# Designing an antibody Fv against the arsenic metallochaperone ArsD

The target is an ArsD family arsenic metallochaperone from Macrococcus.

Target sequence: MLVIYEDLSTVSDSDRFNIAMMINQLEQNHIEVTHYDIHEQPEAFNDPIKEIMQTEELPITVMNGEVIKTSAYLTQEEAGELIIVNQLHGIGKRCTTEGCH

Starting heavy (HC) and light (LC) variable domains, each numbered sequentially: VH: DVQLQESGPSLVKPSQTLSLTCSVTGDTSNINGVSWIRKFPGNRLEYMGYVSDDGDRFYNPSLKSRISITRDTSKNQYYLDLNSVTTEDTATYYCANPNLEYWGQGTLVTVSA VL: DIVLTQSPATLSVTPGNSVSLSCRASQSVNRLLHWYQQKSHESPRLLIKAMGKLASGIPSRFSGSGSGTDFTLSINSVETEDFGMYFCQQGLYLPFTFGGGTKLEIK

A model of the two together, with the target as the first chain:
Amino acid sequence: MLVIYEDLSTVSDSDRFNIAMMINQLEQNHIEVTHYDIHEQPEAFNDPIKEIMQTEELPITVMNGEVIKTSAYLTQEEAGELIIVNQLHGIGKRCTTEGCH
Amino acid sequence: DVQLQESGPSLVKPSQTLSLTCSVTGDTSNINGVSWIRKFPGNRLEYMGYVSDDGDRFYNPSLKSRISITRDTSKNQYYLDLNSVTTEDTATYYCANPNLEYWGQGTLVTVSA
Amino acid sequence: DIVLTQSPATLSVTPGNSVSLSCRASQSVNRLLHWYQQKSHESPRLLIKAMGKLASGIPSRFSGSGSGTDFTLSINSVETEDFGMYFCQQGLYLPFTFGGGTKLEIK
Repeated sequence: MLVIYEDLSTVSDSDRFNIAMMINQLEQNHIEVTHYDIHEQPEAFNDPIKEIMQTEELPITVMNGEVIKTSAYLTQEEAGELIIVNQLHGIGKRCTTEGCH
Repeated sequence: DVQLQESGPSLVKPSQTLSLTCSVTGDTSNINGVSWIRKFPGNRLEYMGYVSDDGDRFYNPSLKSRISITRDTSKNQYYLDLNSVTTEDTATYYCANPNLEYWGQGTLVTVSA
Repeated sequence: DIVLTQSPATLSVTPGNSVSLSCRASQSVNRLLHWYQQKSHESPRLLIKAMGKLASGIPSRFSGSGSGTDFTLSINSVETEDFGMYFCQQGLYLPFTFGGGTKLEIK
């Protein structure tokens, strides 16, 4: 499960479309995406996320409880790499957006 | 100050391919792709899909086996092909920018024998 | 796909009165909901873009409110040029989806 902590009021209309594309790619590949906007669901921003926000900007993307990106959304290329990593976790290999280990 | 204009046939026979062109003119600096939308008789709107200037594509799953959206970046033209049409594809077809702020005038396409 | 349900289907109003049009989403779309006006023989015209913002050139008698699943388009003091169809559209998830429309007509 992937969670995005964001501030949609600062996102341009063009970027919103690109975000919708990235999310669609993840969900088509069975990665469920949850969005929390700081103005709409402020209660979802727990103490760990608030602590990260002291030094990092939104958006903050969390995959299975682990922060994987801050201060920018995933690109479609990064989402594709994450899909590959997620599939390999199911077969015992570990890969990150930086490569397989 | 941007203009989008649909063009193509107004009548297509069943089983043929519907082919439309969207021409983009004027201040194109904020146009980085085109979405296609259609409006059926009875006022139902359907988002068909999109192509970006970078070549990224999305097709509505309801149309995925029949639809192709392409572009010619040298001409500021975007193309919709819808294969194997039936009378259920009769609609007014629009092109728009990706986030649907600027729409063309629309073109009515009738699918009839 | 996210279903948008607009109500009422038809709304009759005397010019000068105010109206509210409803759009309900089958799941939360946060505040990424657009409103369009379409008059006879015209293309859709964007009225309210995401985050409840007025689109360029739209009179201030139009306003959008709501978040999550329940959204409202308000028209304060309806004018004769306001009659026509109104559609909502969600812009958070692909494919983008539209409501079935509300026809605003003279009473």

Every structure and binding outcome here is computed rather than measured.

## HC D56Y and LC L32Y

HC D56, in CDR-H2, hydrogen-bonds to target Q76, while LC L32, in CDR-L1, rests against target L8 and R16. With both replaced by tyrosine, predicted affinity falls below that of the starting design, which remains the running best. The model cannot place this variant reliably. Either larger ring might crowd the interface, but we cannot tell which matters.

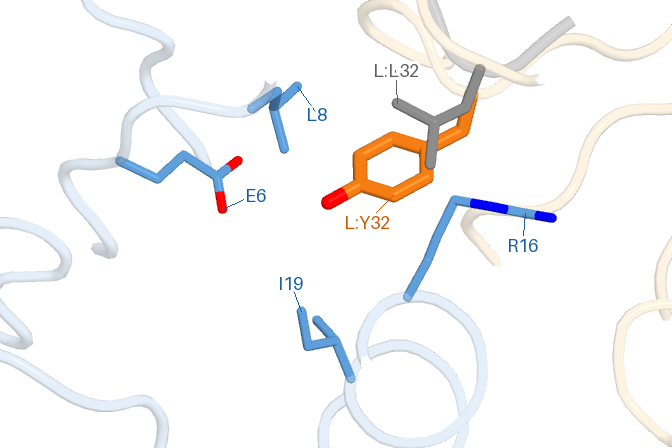
LC L32Y near target E6, L8, R16 and I19, with the old side chain gray, the new one orange and target residues blue. Here and below, any dashes link polar atoms that lie close in one sampled model; the description keeps to bonds found in a majority of the models.

## HC D56S

This design changes only the aspartate that bonds to target Q76. Predicted binding, given HC D56S, stays about level, and the running best stands. Serine keeps the hydrogen bond, and elsewhere LC L92 settles against target H35. The negative charge at HC 56 therefore looks dispensable.

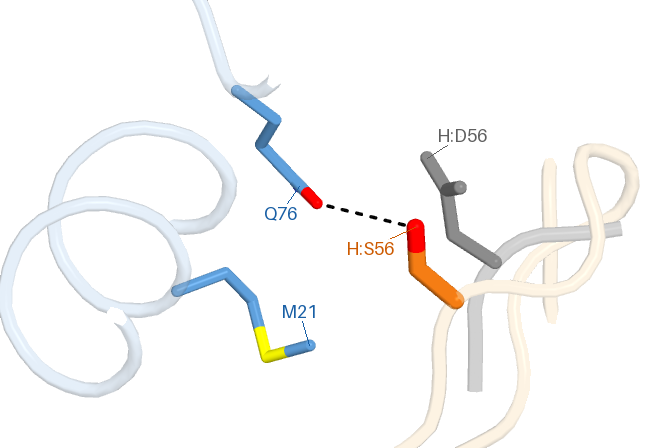
HC D56S with target M21 and Q76.

## HC N99R and LC Y93D

HC N99, in CDR-H3, grazes target D13 and S14, and LC Y93, in CDR-L3, lies against target I23 and H35. The binder bearing HC N99R and LC Y93D is expected to hold the target less well than the running best. No trustworthy pose emerges. Aspartate gives up the ring's packing surface and arginine adds bulk, so either could be responsible.

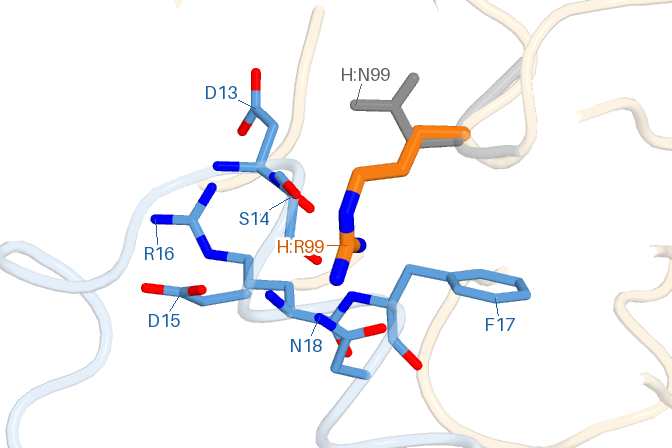
HC N99R laid onto the earlier design's pose, beside target D13, S14, D15, R16, F17 and N18.

## LC K53L

LC K53, in CDR-L2, sits close to target R16, positive charge beside positive charge. With leucine there, predicted affinity worsens, and the docking becomes uncertain. One would expect removing a repulsion to help, so the contacts do not explain this result. The lysine stays.

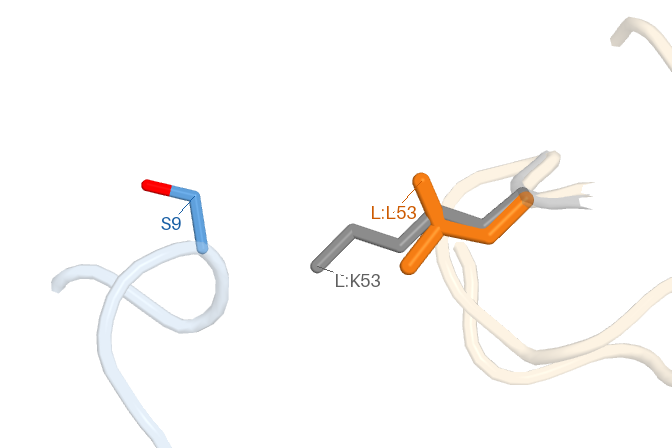
LC K53L laid onto the earlier design's pose, near target S9.

## HC P98M and LC Y93N

HC P98, in CDR-H3, packs against target F17, and LC Y93 against target I23 and H35. Given HC P98M and LC Y93N, predicted binding drops, and neither is kept. There is no reliable pose to inspect. Losing proline may loosen the loop, and asparagine may be too short to replace the ring, but these effects cannot be separated.

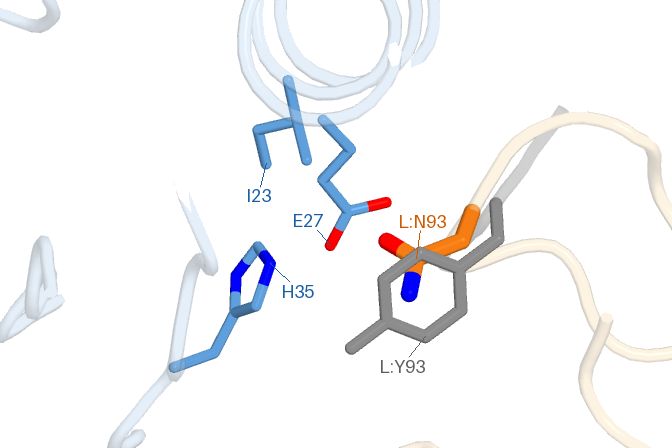
LC Y93N with target I23, E27 and H35.

## LC L92I

LC L92, in CDR-L3, only brushes target A20 and H35. The binder bearing isoleucine here is predicted to stick about as well as the running best, so leucine is retained. Isoleucine does pack against target H35, but rearranging an aliphatic side chain of the same size apparently adds little.

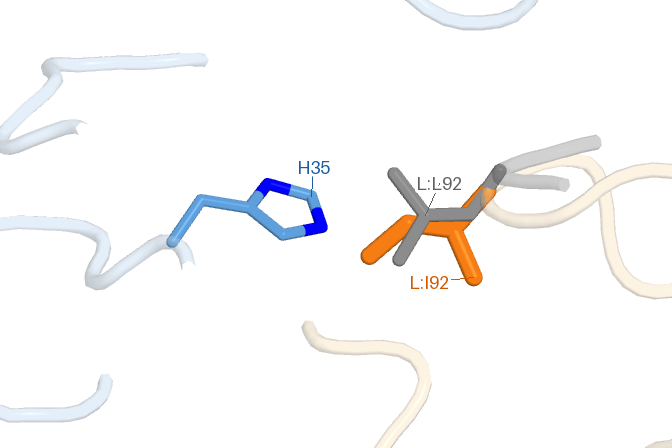
LC L92I beside target H35.

## LC N30G

LC N30, in CDR-L1, leans on target L8 and hydrogen-bonds to target Q41. On replacement with glycine, computed affinity worsens, and the starting design is still the running best. The variant finds no convincing pose. Glycine has no side chain for either contact and makes the backbone more flexible, both plausible costs.

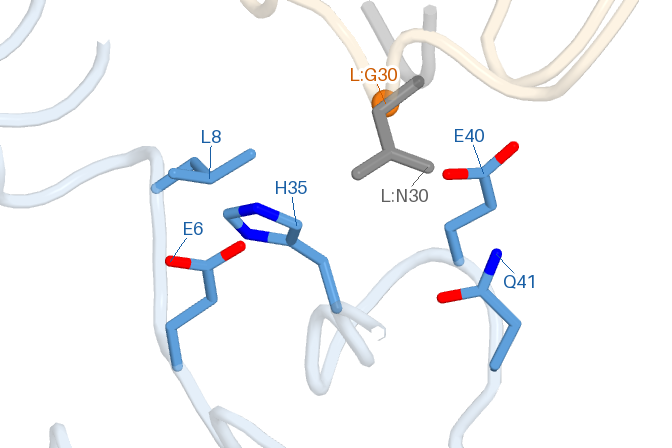
LC N30G with target E6, L8, H35, E40 and Q41.

## HC D56Y and LC Y93R

The residues replaced are HC D56, bonded to target Q76, and LC Y93, lying on target I23 and H35. Given both replacements, predicted binding rises, and this design becomes the running best.

HC Y56 now packs against target M21 and Q76. LC R93 forms a salt bridge with target E27 and a hydrogen bond to the backbone of target V33. Nearby, LC A50, L92 and F96 gain packing on target R16, H35 and A20, respectively. A long cationic side chain reaching an acid would fit the poorer predictions for the designs with short aspartate or asparagine at LC 93. Each of these came with a second replacement, however, so the credit remains shared.

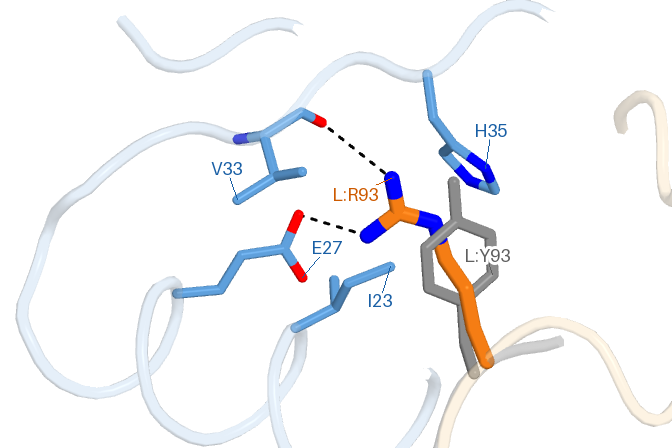
LC Y93R with target I23, E27, V33 and H35.

## LC L32Y

Tyrosine now goes alone into the new running best, where LC L32 contacts target L8 and R16. This binder is predicted to stick far worse, and the replacement is dropped. The model offers no dependable pose. Perhaps the ring cannot be accommodated with the surrounding residues as they stand, which could also account for the first design.

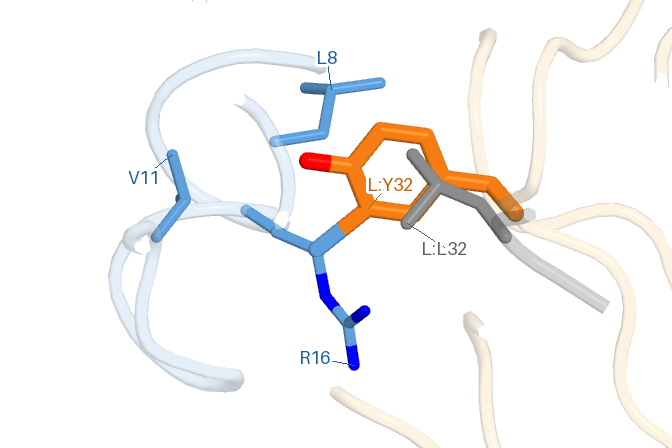
LC L32Y with target L8, V11 and R16.

## HC F58Y/N99E

In the running best, HC F58 in CDR-H2 rests on target N24, and HC N99 skims target D13 and S14. With HC F58Y/N99E, predicted affinity is roughly maintained, and neither is carried forward. HC Y58 touches target M21 as well as N24, and HC E99 packs against target D13 and S14. Placing an acid beside an acid may offset the added packing, or both changes may simply be neutral.

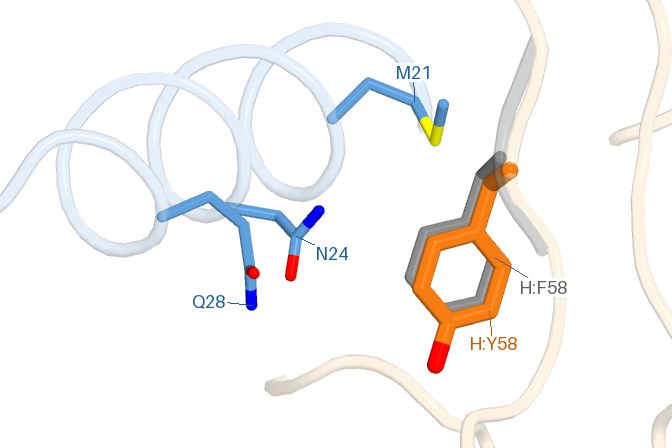
HC F58Y with target M21, N24 and Q28.

## LC L92Y

LC L92 packs against target H35 in the running best. Given tyrosine there, predicted binding rises sharply, making this the new running best.

LC Y92 keeps the packing and adds a hydrogen bond to target H35. Its neighbor LC R93 also gains a hydrogen bond to that histidine, along with packing on target I23. This single replacement accounts for the gain. Since isoleucine changed little in the earlier background, the likely advantage is a broad ring combined with a polar group, well matched to an imidazole.

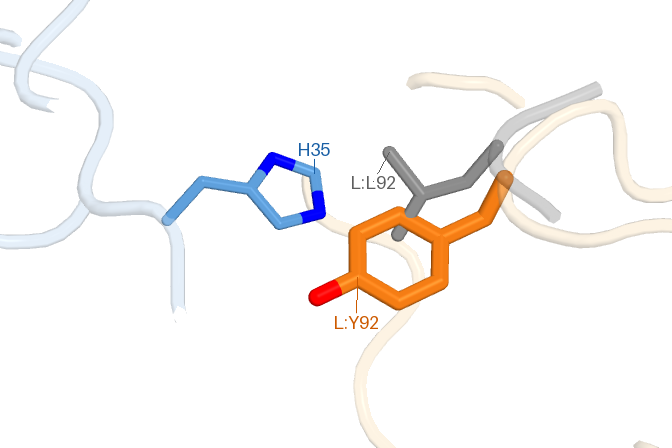
LC L92Y beside target H35.

## HC R57L

HC R57, in CDR-H2, has only a glancing contact with target M21. The binder bearing leucine instead is expected to stick about as well as the running best, which is unchanged. Leucine is just as peripheral, and LC N30 loses its packing on target E40 at no evident cost. HC 57 seems to contribute little with either side chain.

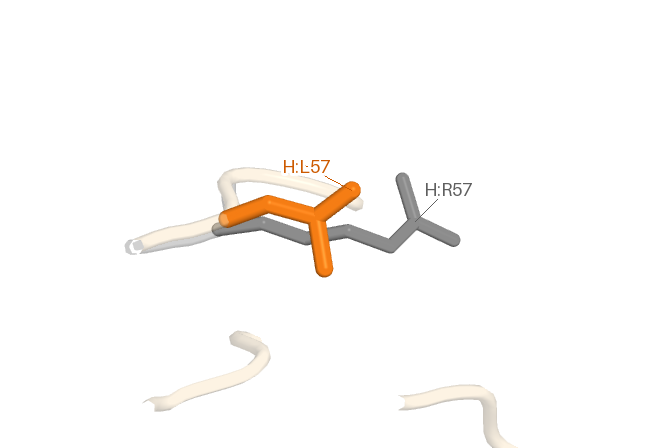
HC R57L, with no target residue close enough to be drawn.

## LC R31P

LC R31, in CDR-L1, lies against target E40, its salt-bridge partner in the starting design. With proline, predicted affinity worsens greatly, so arginine stays.

Proline contacts target L8 instead, and the surroundings shift. LC N30 loses target L8 and Q41 and bonds to E40, packing on target R16 passes from LC A50 to LC H34, and HC E101 comes near the like-charged target D13. Proline's constrained backbone probably distorts the loop, and losing a positive charge near target E40 may add to the cost.

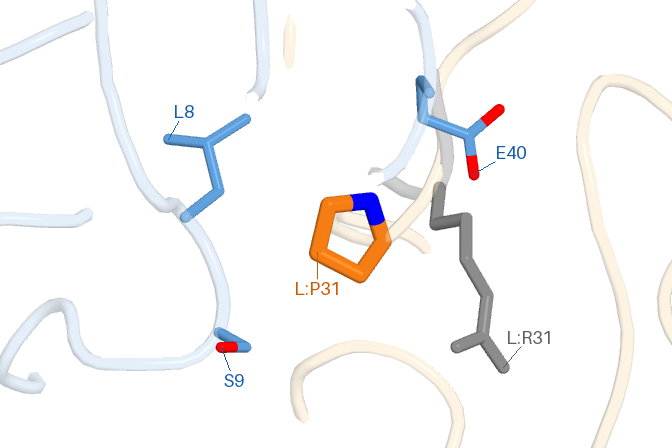
LC R31P with target L8, S9 and E40.

## LC L32Y/F96L

LC L32 sits on target L8 and R16, while LC F96, in CDR-L3, sits on target F17 and A20. Given LC L32Y/F96L, predicted binding rises, and the pair joins the running best.

LC Y32 keeps the leucine's packing and hydrogen-bonds to the backbone of target L8 and V11. LC L96 retains only target F17. LC H34 now packs against and bonds to target D13, whose salt bridge with framework LC K49 disappears, and LC N30 switches its hydrogen bond from target Q41 to E40.

The same tyrosine lowered predicted binding earlier, so context evidently matters. The smaller LC L96 may let the interface adjust around the ring, but LC Y92 has also arrived since then, and either could make the difference.

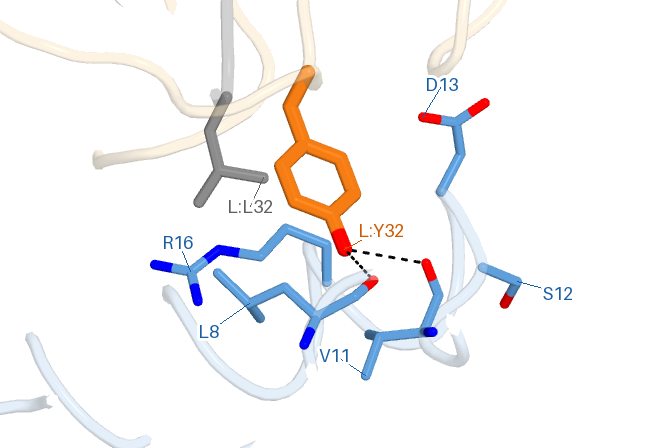
LC L32Y with target L8, V11, S12, D13 and R16.

## LC H34Y/G91R

LC H34, in CDR-L1, packs against and bonds to target D13, and LC G91, in CDR-L3, is just within reach of target R16. The binder bearing LC H34Y/G91R is predicted to stick far worse than the running best, and both are set aside.

LC Y34 preserves the histidine's contacts, while LC R91 only grazes target R16 and A20. LC L94 gains packing on target N24, but hydrogen bonds are lost from the LC A50 backbone to target D13 and from LC Y92 to target H35. The added bulk may displace these neighbors, and arginine brings like charge toward target R16, though neither replacement is tested alone.

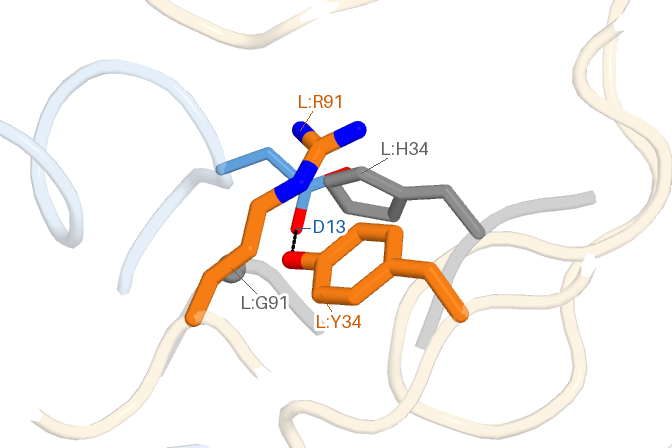
LC H34Y/G91R with target D13 drawn.

## HC Y56D and LC Y32L

These replacements restore the starting residues. HC Y56 currently packs on target Q76 and bonds to the backbone of target E77, while LC Y32 packs on target L8 and R16 and bonds to the L8 and V11 backbone. With both reverted, predicted affinity falls steeply, so the tyrosines stay.

HC D56 scarcely reaches target M21 and Q76, and LC L32 keeps only target L8. LC H34 lets go of target D13. The return of the LC K49 salt bridge and other earlier contacts does not compensate. The tyrosines appear important as a pair, though their separate shares are unknown.

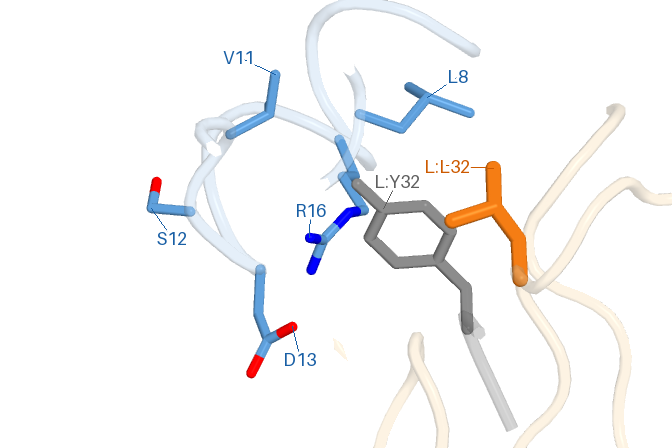
LC Y32L with target L8, V11, S12, D13 and R16.

## What the predictions favor against ArsD

The overall best carries HC D56Y and LC L32Y/L92Y/Y93R/F96L. It has a confidently modelled interface and is predicted to bind far better than the start.

Its sequence: VH: DVQLQESGPSLVKPSQTLSLTCSVTGDTSNINGVSWIRKFPGNRLEYMGYVSDDGYRFYNPSLKSRISITRDTSKNQYYLDLNSVTTEDTATYYCANPNLEYWGQGTLVTVSA VL: DIVLTQSPATLSVTPGNSVSLSCRASQSVNRYLHWYQQKSHESPRLLIKAMGKLASGIPSRFSGSGSGTDFTLSINSVETEDFGMYFCQQGYRLPLTFGGGTKLEIK

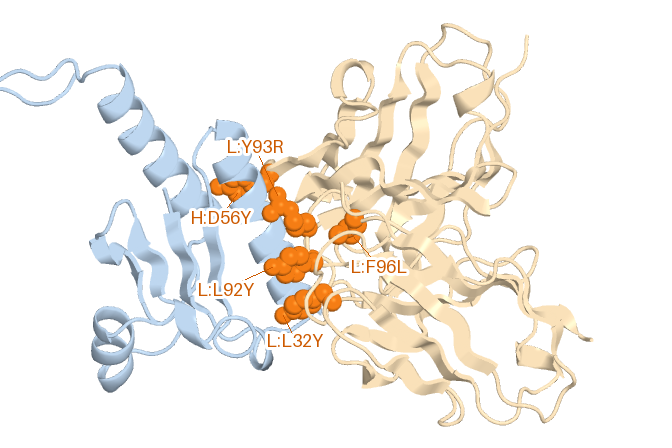
The whole final complex, with the target pale blue, the binder pale orange and side chains that differ from the start as orange spheres.

The predictions favor tyrosines that both pack and hydrogen-bond. The clearest is LC Y92, against target H35 and R16. HC Y56 at target Q76 and E77, and LC Y32 at target L8, V11 and R16, are supported only in combination, and LC Y32 helps only in designs that also have LC Y92 and L96.

The target's helical patch of F17, A20 and M21 takes hydrophobic cover from HC Y50, F58 and P98 and LC L94 and L96. Its acids take polar or cationic partners: LC R93 for E27, LC H34 and the A50 backbone for D13, and LC N30 for E40, with LC R31 worth keeping beside it.

The predictions argue against glycine at LC 30, proline at LC 31, leucine at LC 53 and enlarging LC 34 and 91 together. Aspartate or asparagine at LC 93 is also suspect, although each was tried only alongside a CDR-H3 replacement.